# Designing a minibinder for a CopG-family protein

The target is a ribbon-helix-helix protein of the CopG family from Brevundimonas sp. SPF441. The site is a largely helical surface that mixes charged, polar and nonpolar side chains, and the binder is an 86-residue miniprotein.

Target sequence: MSDKTHANVAARLPQSVIAGLKAEREALGLRSVSAVVERRLQRCVANGFAAGISRQPLSGSRVDLAFKRHFVDALKEIAKDQQADLGSLIYSATADLRAPSRLEGVSTRSHLSADLSGARAA

Starting binder: SRYRFIKEIPLSEATEEDEHYRSLLYIFRDENGRETKVYIFQKTDPKGRSTFRVFIRKNGRRIRRVIRGAKSKEELIREIIKILEQ

This is the structural model for those sequences.
């Protein structure tokens, strides 16, 4: 098939995140994990990654994803601007507190103060 | 204007929690024929209000802007041209 439509990218993700993405794919009826990740990336880029960008964990498992080429090019420009790699943008979109992929994992990733507006108010 | 709009390339689109998201690429051309890519990340809330995050790479610089309240494609293009001419 023609490469010009889509480009492949990779990220290292914890197994818990991968499992959550697969569950989200099933819950939303989407064709692929790439589609789930693209939805999450769309929200993050539209909000300017306001929740921040975390470095993808070196111990994470490699996941290969495919997106439209021009969207990948846009993500690469954002990554350069944020002094991050593309895998870290993907990791941040899939472990973002605003995107519920796990019920209890939120407090482990970002500290919530006794104030309910803590991490989100940052 | 030293820039003119050439074309729009849709990148991605999604609806989630009553908000609509569109990612777009606009191609502009300057007076020397050089193309400039402008990435646009649009969020539209349930009340129909849109915010456009604009990302441009120009002359080795990275330009980030937020445009609020553009009500048409033509208005958005005019705002982007103002940014490009800075």
């Amino acid at each position: 098939m023609s490469d010009k439509t889509h480009a492949n990218v990779a990220a290292r993700l914890p197994q818990s995140v991968i499992a959550g993405l697969k569950a989200e794919r099933e819950a939303l009826g989407l064709r692929s994990v790439s589609a789930v990740v693209e939805r999450r990336l769309q929200r993050c880029v539209a909000n300017g990654f306001a929740a921040g960008i975390s470095r993808q964990p070196l111990s994470g498992s490699r996941v290969d994803l495919a997106f439209k080429r021009h969207f990948v090019d846009a993500l690469k420009e954002i990554a350069k601007d944020q002094q991050a790699d593309l895998g870290s943008l993907i990791y941040s979109a899939t472990a973002d507190l605003r995107a519920p992929s796990r019920l209890e994992g939120v407090s482990t990733r970002s500290h919530l103060s006794a104030d309910l507006s803590g991490a989100r108010a940052a | 204007s030293r820039y003119r709009f050439i074309k729009e390339i849709p990148l991605s689109e999604a609806t989630e929690e009553d908000e609509h998201y569109r990612s777009l690429l606009y191609i502009f051309r300057d007076e020397n024929g050089r193309e400039t890519k402008v990435y646009i990340f649009q969020k539209t809330d349930p009340k129909g209000r849109s915010t456009f995050r604009v990302f441009i790479r120009k002359n080795g610089r990275r330009i980030r802007r937020v445009i609020r309240g553009a009500k048409s494609k033509e208005e958005l293009i005019r705002e982007i041209i103002k940014i490009l001419e800075q």

All structures and binding outcomes here are computed predictions, and none comes from an assay. Each step mutates the parent, meaning the best design so far.

## The fourth strand and the first helix

Problem 1. Binder Arg53, on the fourth strand, hydrogen-bonds to the backbone of target Ala46 and lies against Ala46, Asn47 and Gly48. Is it true that R53N would leave binding unaffected?

Solution. No, predicted binding rises greatly, and this variant becomes the parent. Asn53 keeps the hydrogen bond but sheds the packing. Elsewhere, binder Glu13 reaches target Glu38 and Lys68, and binder Asp18 pairs with target Arg43, while binder Ser12 and Thr15 lose contacts. The shorter side chain may let this particular design settle differently.

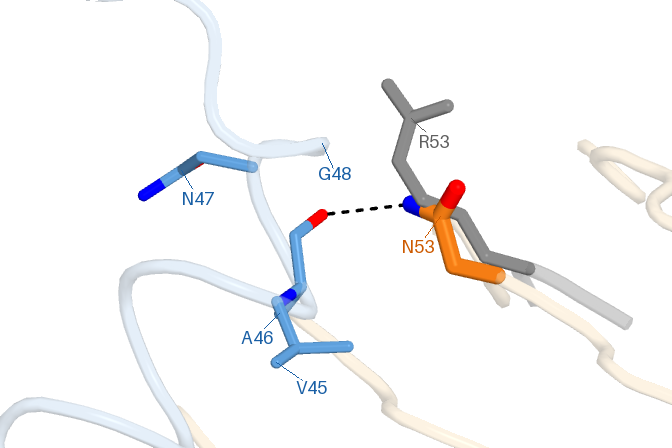
R53N, with the old side chain in gray, the new one in orange, and target Val45, Ala46, Asn47 and Gly48 in blue. Here and below, any dashes link polar atoms that lie close in one sampled model; the text follows the consensus of the predictions, so the two can differ.

Problem 2. Binder Ile9, on the first strand, grazes target His70, and binder Thr15, in the first helix, has no steady partner. Compare I9K + T15S with the parent: which binds more tightly?

Solution. The variant is predicted to, and both mutations carry forward. Lys9 still only grazes target His70, but Ser15 hydrogen-bonds to target Gln42. Binder Ser12 also meets target Phe71, and the backbone of binder Ala14 bonds to target Glu38. A better-seated helix could explain the gain, though neither mutation is tested alone.

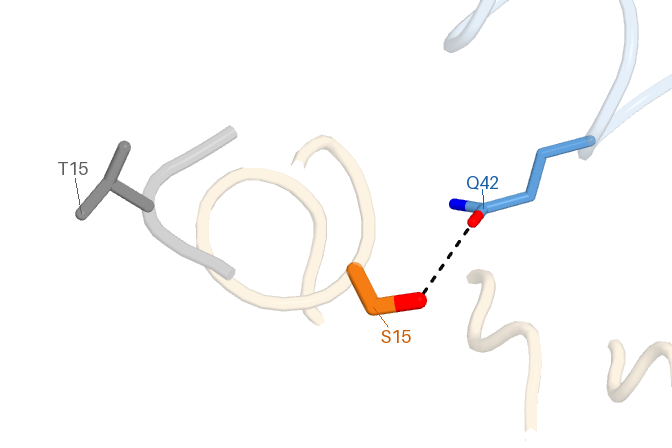
T15S beside target Gln42, with the old binder laid onto the new pose.

Problem 3. Binder Glu17, in the first helix, brushes target Leu30. How would E17D change engagement with the target?

Solution. Modelled engagement is about the same, so the parent stays. The pose shifts, and Asp17 brushes target Arg39 instead. Neither acid makes a firm contact, which probably makes its length unimportant.

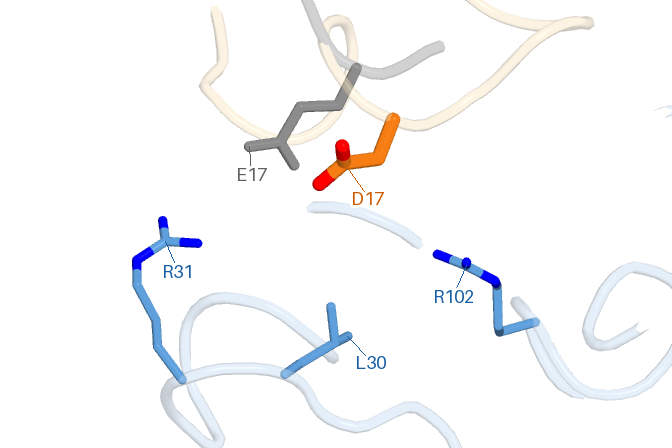
E17D with target Leu30, Arg31 and Arg102.

## The first two strands and nearby loops

Problem 4. Binder Tyr21, on the second strand, rests on target Gln42, Arg43 and Ala46. It hydrogen-bonds to target Asn47 and, through its backbone, to target Gln42. Is it true that Y21F would leave binding unaffected?

Solution. Yes, predicted binding is essentially unaffected, and the parent is kept. Phe21 preserves the packing and the backbone bond, losing only the bond to target Asn47. The hydroxyl therefore seems dispensable.

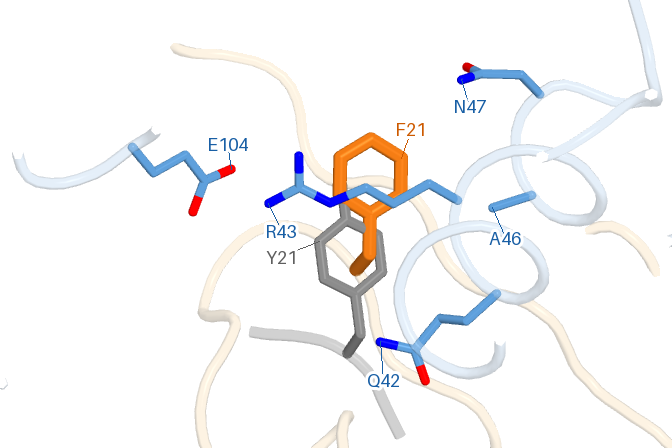
Y21F with target Gln42, Arg43, Ala46 and Asn47.

Problem 5. Binder Pro10, on the first strand, makes only glancing contact with target Lys68. Which binds more tightly, P10I or the parent?

Solution. The parent does, by a wide predicted margin. The variant cannot be placed reliably on the target, so its contacts offer no explanation. Proline restricts the backbone and may help shape the loop that follows.

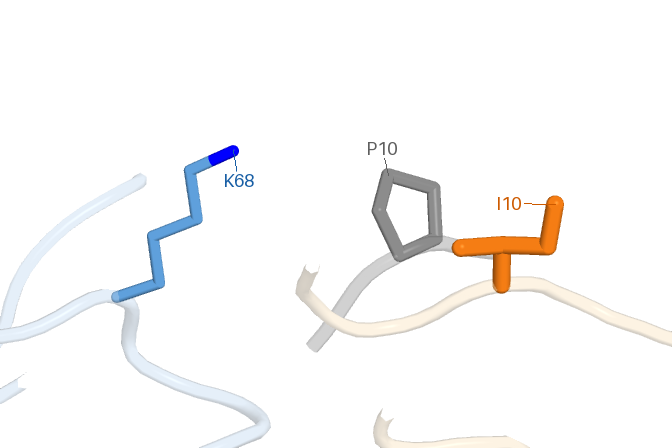
P10I beside target Lys68.

Problem 6. Binder Leu11, in that loop, nestles against target His70 and Phe71. How would L11A change engagement?

Solution. It sharply weakens predicted engagement and is dropped. Ala11 makes a backbone-to-backbone hydrogen bond with target Phe71, but the leucine's packing is gone, as are some contacts with target Lys68 and Asn47. A methyl group is probably too small to cover the two rings.

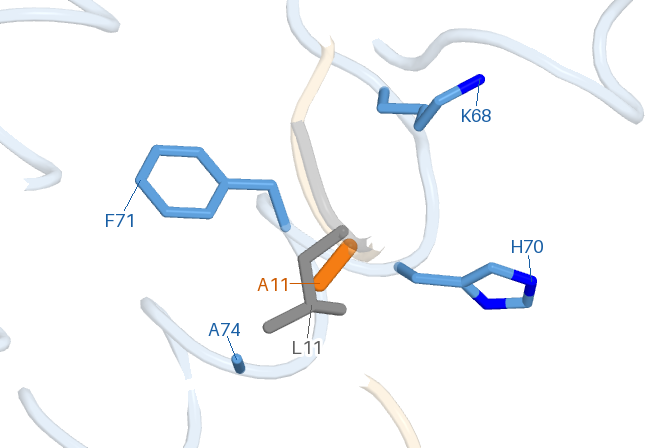
L11A with target Lys68, His70, Phe71 and Ala74.

Problem 7. Binder His20, in the loop before the second strand, has no lasting contact with the target. Is it true that H20I would leave binding unaffected?

Solution. No, predicted binding drops steeply, and His20 stays. No dependable bound arrangement emerges, and contacts do not explain the loss. A branched, nonpolar isoleucine might distort the turn that positions binder Tyr21.

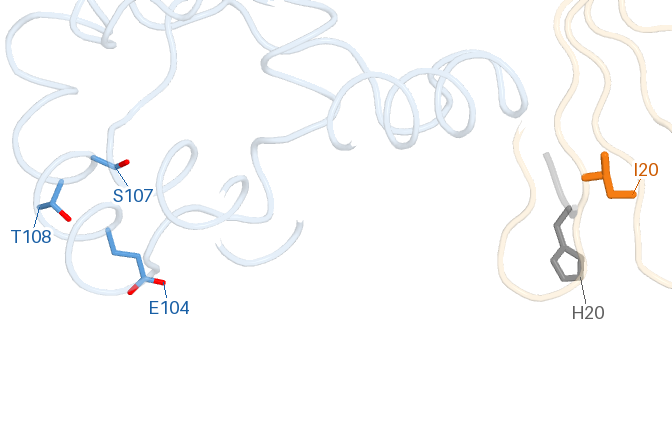
H20I with target Glu104, Ser107 and Thr108.

Problem 8. Binder Leu11 covers target His70 and Phe71, while binder Arg22, on the second strand, skims target Gln42. Compare L11Y + R22H with the parent: which binds more tightly?

Solution. The prediction strongly favors the parent and leaves the variant's placement uncertain. Tyrosine may be too bulky where alanine seems too small, but R22H could also be responsible.

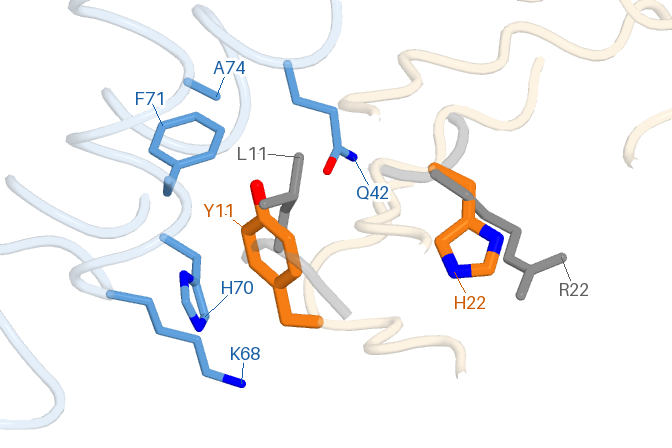
L11Y + R22H laid onto the parent's pose, with target Gln42, Lys68, His70, Phe71 and Ala74.

## The helix region and the face of the sheet

Problem 9. In the first helix, binder Ala14 sits against target Glu38 and Arg39, its backbone bonding to Glu38. Binder Glu16 has no steady partner in the parent. How would A14L + E16P change engagement?

Solution. Computed engagement becomes much weaker, so neither mutation is kept. Leu14 only just reaches target Arg39, and Pro16 finds no partner. Binder Ser15 and Tyr21 lose hydrogen bonds to target Gln42, although binder Tyr39 gains contact with target Glu77. Leucine's bulk, proline's rigidity or both may unseat the helix.

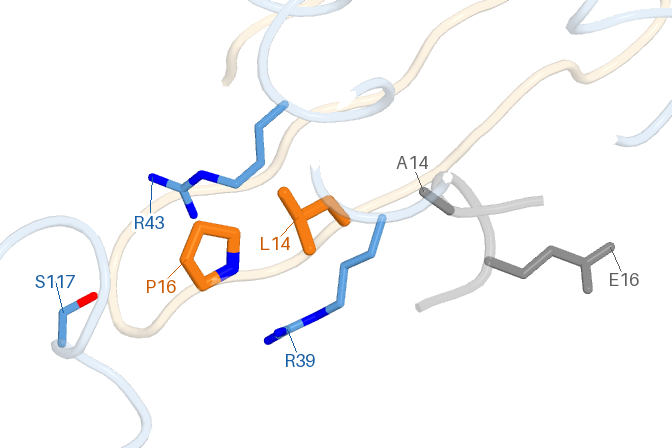
A14L + E16P with target Arg39, Arg43 and Ser117, the old binder laid onto the new pose.

Problem 10. Binder Phe41, on the third strand, fits among target Val45, Ala46, Phe71, Ala74 and Ile78. Is it true that F41Y would leave binding unaffected?

Solution. No, binding is predicted to fall greatly, and the parent stands. The variant has no trustworthy pose. The likely cause is a hydroxyl forced into a snug nonpolar patch, where it would give up water without finding a partner. The same group makes little difference at binder position 21, whose surroundings are more polar.

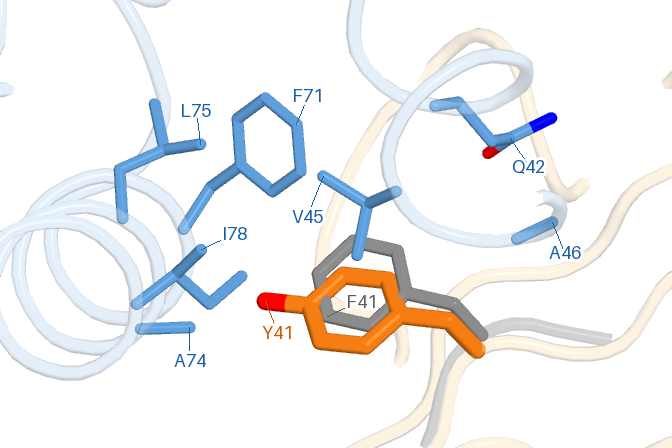
F41Y among target Val45, Ala46, Phe71, Ala74 and Ile78.

Problem 11. Binder Asp18, in the loop after the first helix, forms a salt bridge with target Arg43. Which binds more tightly, D18Y or the parent?

Solution. The parent is expected to. The variant's pose shifts, leaving Tyr18 in faint contact with target Thr108. Binder Ala14 parts from target Arg39, and binder Ser15 loses its bond to target Gln42. The charge pair, which neutral tyrosine cannot make, may hold the neighboring helix in place.

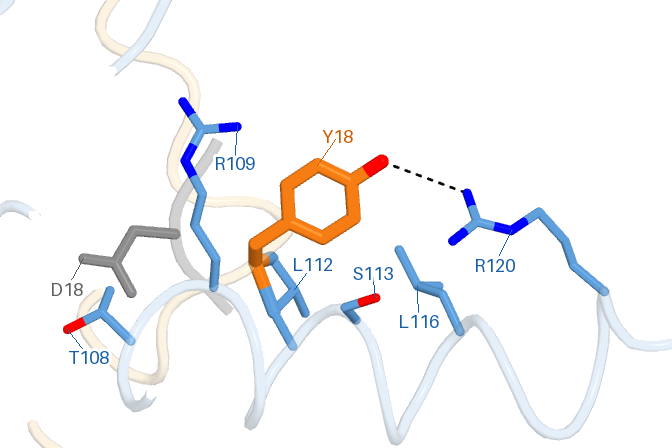
D18Y with target Thr108, Arg109 and Leu112, the old binder laid onto the new pose.

Problem 12. Binder Arg2, in the N-terminal loop, makes no stable target contact, whereas binder Ala14 lies against target Glu38 and Arg39. How would R2N + A14L change engagement?

Solution. It weakens predicted engagement, and the pair is discarded. Asn2 remains unpartnered, and Leu14 keeps the packing but loses the backbone bond to target Glu38. Binder Ser12 leaves target Phe71 and bonds to target Glu38, and binder Arg64 pairs with target Asp81. Both variants containing A14L fare worse, suggesting limited room here, though neither isolates that mutation.

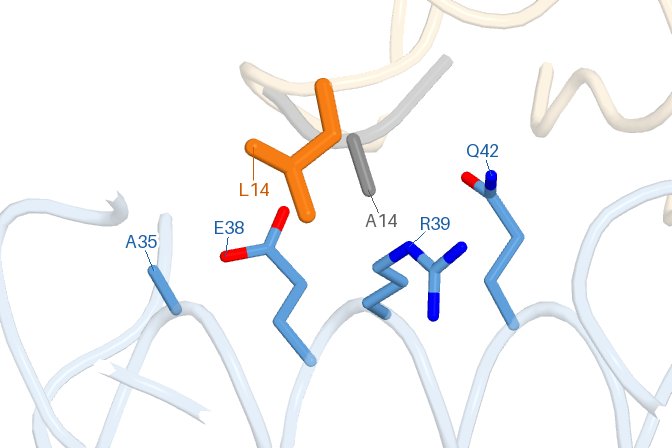
A14L with target Ala35, Glu38, Arg39 and Gln42.

## Polar side chains across the interface

Problem 13. In the parent, binder Glu16 lacks a steady partner, and binder Asn53 now only brushes target Val45, Ala46 and Gly48. Is it true that E16P + N53R would leave binding unaffected?

Solution. Yes, modelled binding is essentially unchanged, and the parent stays. Arg53 recovers its original contacts with target Ala46 through Gly48, and Pro16 makes none that last. Binder Ser23 gains a backbone bond to target Gln42 as binder Ser15 loses its bond there, and binder Arg64 pairs with target Asp81.

Given step 1, restoring arginine might have seemed costly. Its effect may depend on the accompanying mutations, and the contacts do not settle why.

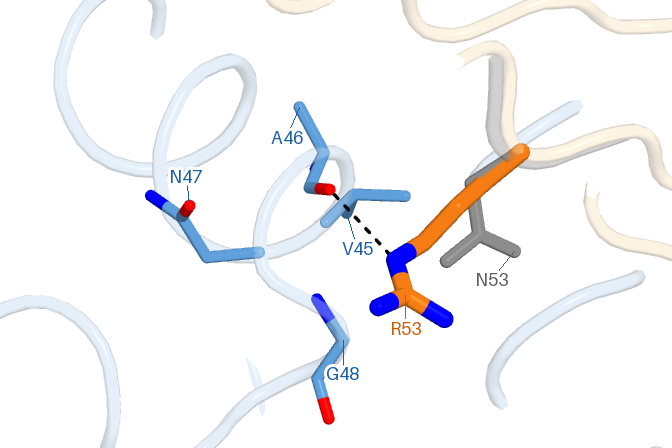
N53R with target Val45, Ala46, Asn47 and Gly48.

Problem 14. Binder Tyr21 spans target Gln42, Arg43, Ala46 and Asn47. The binder's own Gln42, on the third strand, grazes target Ala46. Compare Y21E + Q42R with the parent: which binds more tightly?

Solution. The parent is predicted to bind far more tightly. Glu21 touches target Arg43 and forms a salt bridge with it, but loses tyrosine's other contacts, while Arg42 has no steady partner. Since phenylalanine is tolerated at position 21, losing the ring is a plausible cause, although Q42R may contribute.

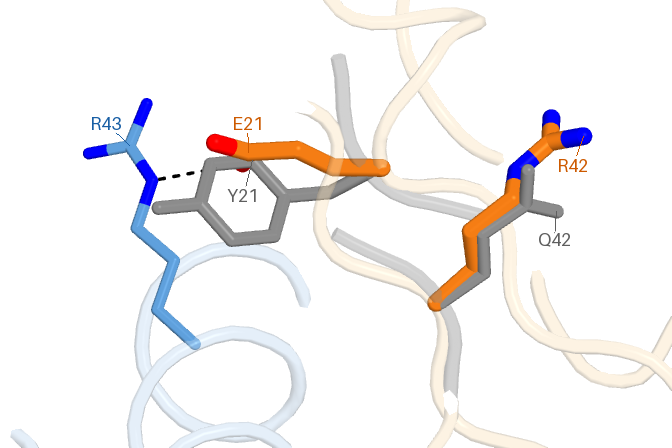
Y21E + Q42R with target Arg43, the old binder laid onto the new pose.

Problem 15. Binder Glu13, in the first helix, hydrogen-bonds to target His6, pairs with target Arg31 and leans on target Lys68. Its backbone bonds to target Glu38, whose negative charge lies near its own. How would E13T change engagement?

Solution. It leaves predicted engagement about the same and is not adopted. Thr13 retains only the backbone bond. Relief from repulsion may offset the lost contacts, or those contacts may simply be worth little.

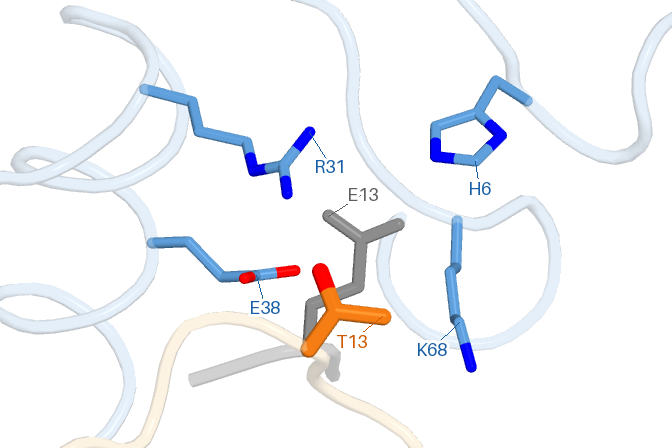
E13T with target His6, Arg31, Glu38 and Lys68.

Problem 16. Binder Tyr39, on the third strand, lies over target Asp73 and Ala74. Is it true that Y39A would leave binding unaffected?

Solution. No, predicted binding drops, and Tyr39 is retained. Ala39 makes no steady contact, and the pose shifts, rearranging the contacts of binder Leu11, Ser12 and Glu13. The large ring probably braces the sheet against this target helix.

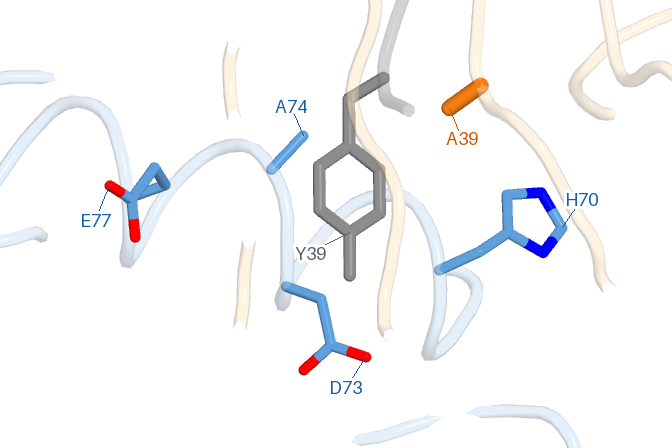
Y39A with target His70, Asp73, Ala74 and Glu77.

## What the target wants from a binder

The best design carries I9K + T15S + R53N and is predicted to bind far better than the start, with a confidently modelled interface.

Final binder: SRYRFIKEKPLSEASEEDEHYRSLLYIFRDENGRETKVYIFQKTDPKGRSTFNVFIRKNGRRIRRVIRGAKSKEELIREIIKILEQ

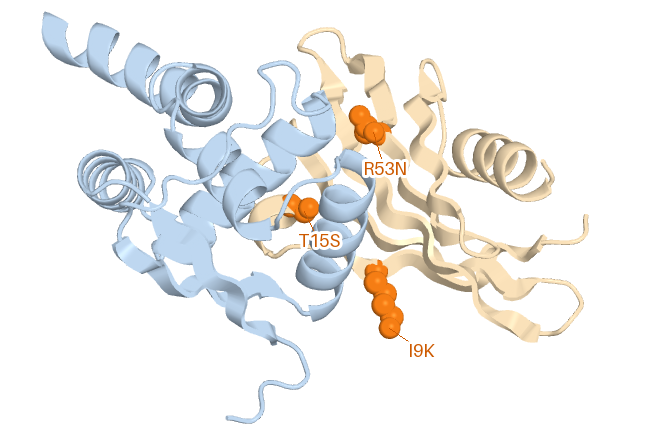
The final complex, with the target in pale blue, the binder in pale orange and the side chains that differ from the start as orange spheres.

The predictions favor a closely fitted nonpolar center: binder Phe41 among target Val45, Ala46, Phe71, Ala74 and Ile78, and binder Leu11 against target His70 and Phe71. They also favor flanking rings, with tyrosine at binder position 39 and either tyrosine or phenylalanine at 21.

On the polar side, they favor binder Asp18 opposite target Arg43. Small residues at binder positions 14 and 15 appear to suit target Glu38 and Gln42, though that evidence comes from paired mutations. Asparagine is favored at binder position 53 in the starting context, while positions 13 and 17 tolerate the polar replacements tried.

The predictions argue against adding a hydroxyl to binder Phe41, trimming Leu11 or Tyr39 to alanine, or replacing Asp18 with tyrosine. They also disfavor isoleucine in place of binder Pro10 or His20, which may shape the interface while making little or no contact with the target.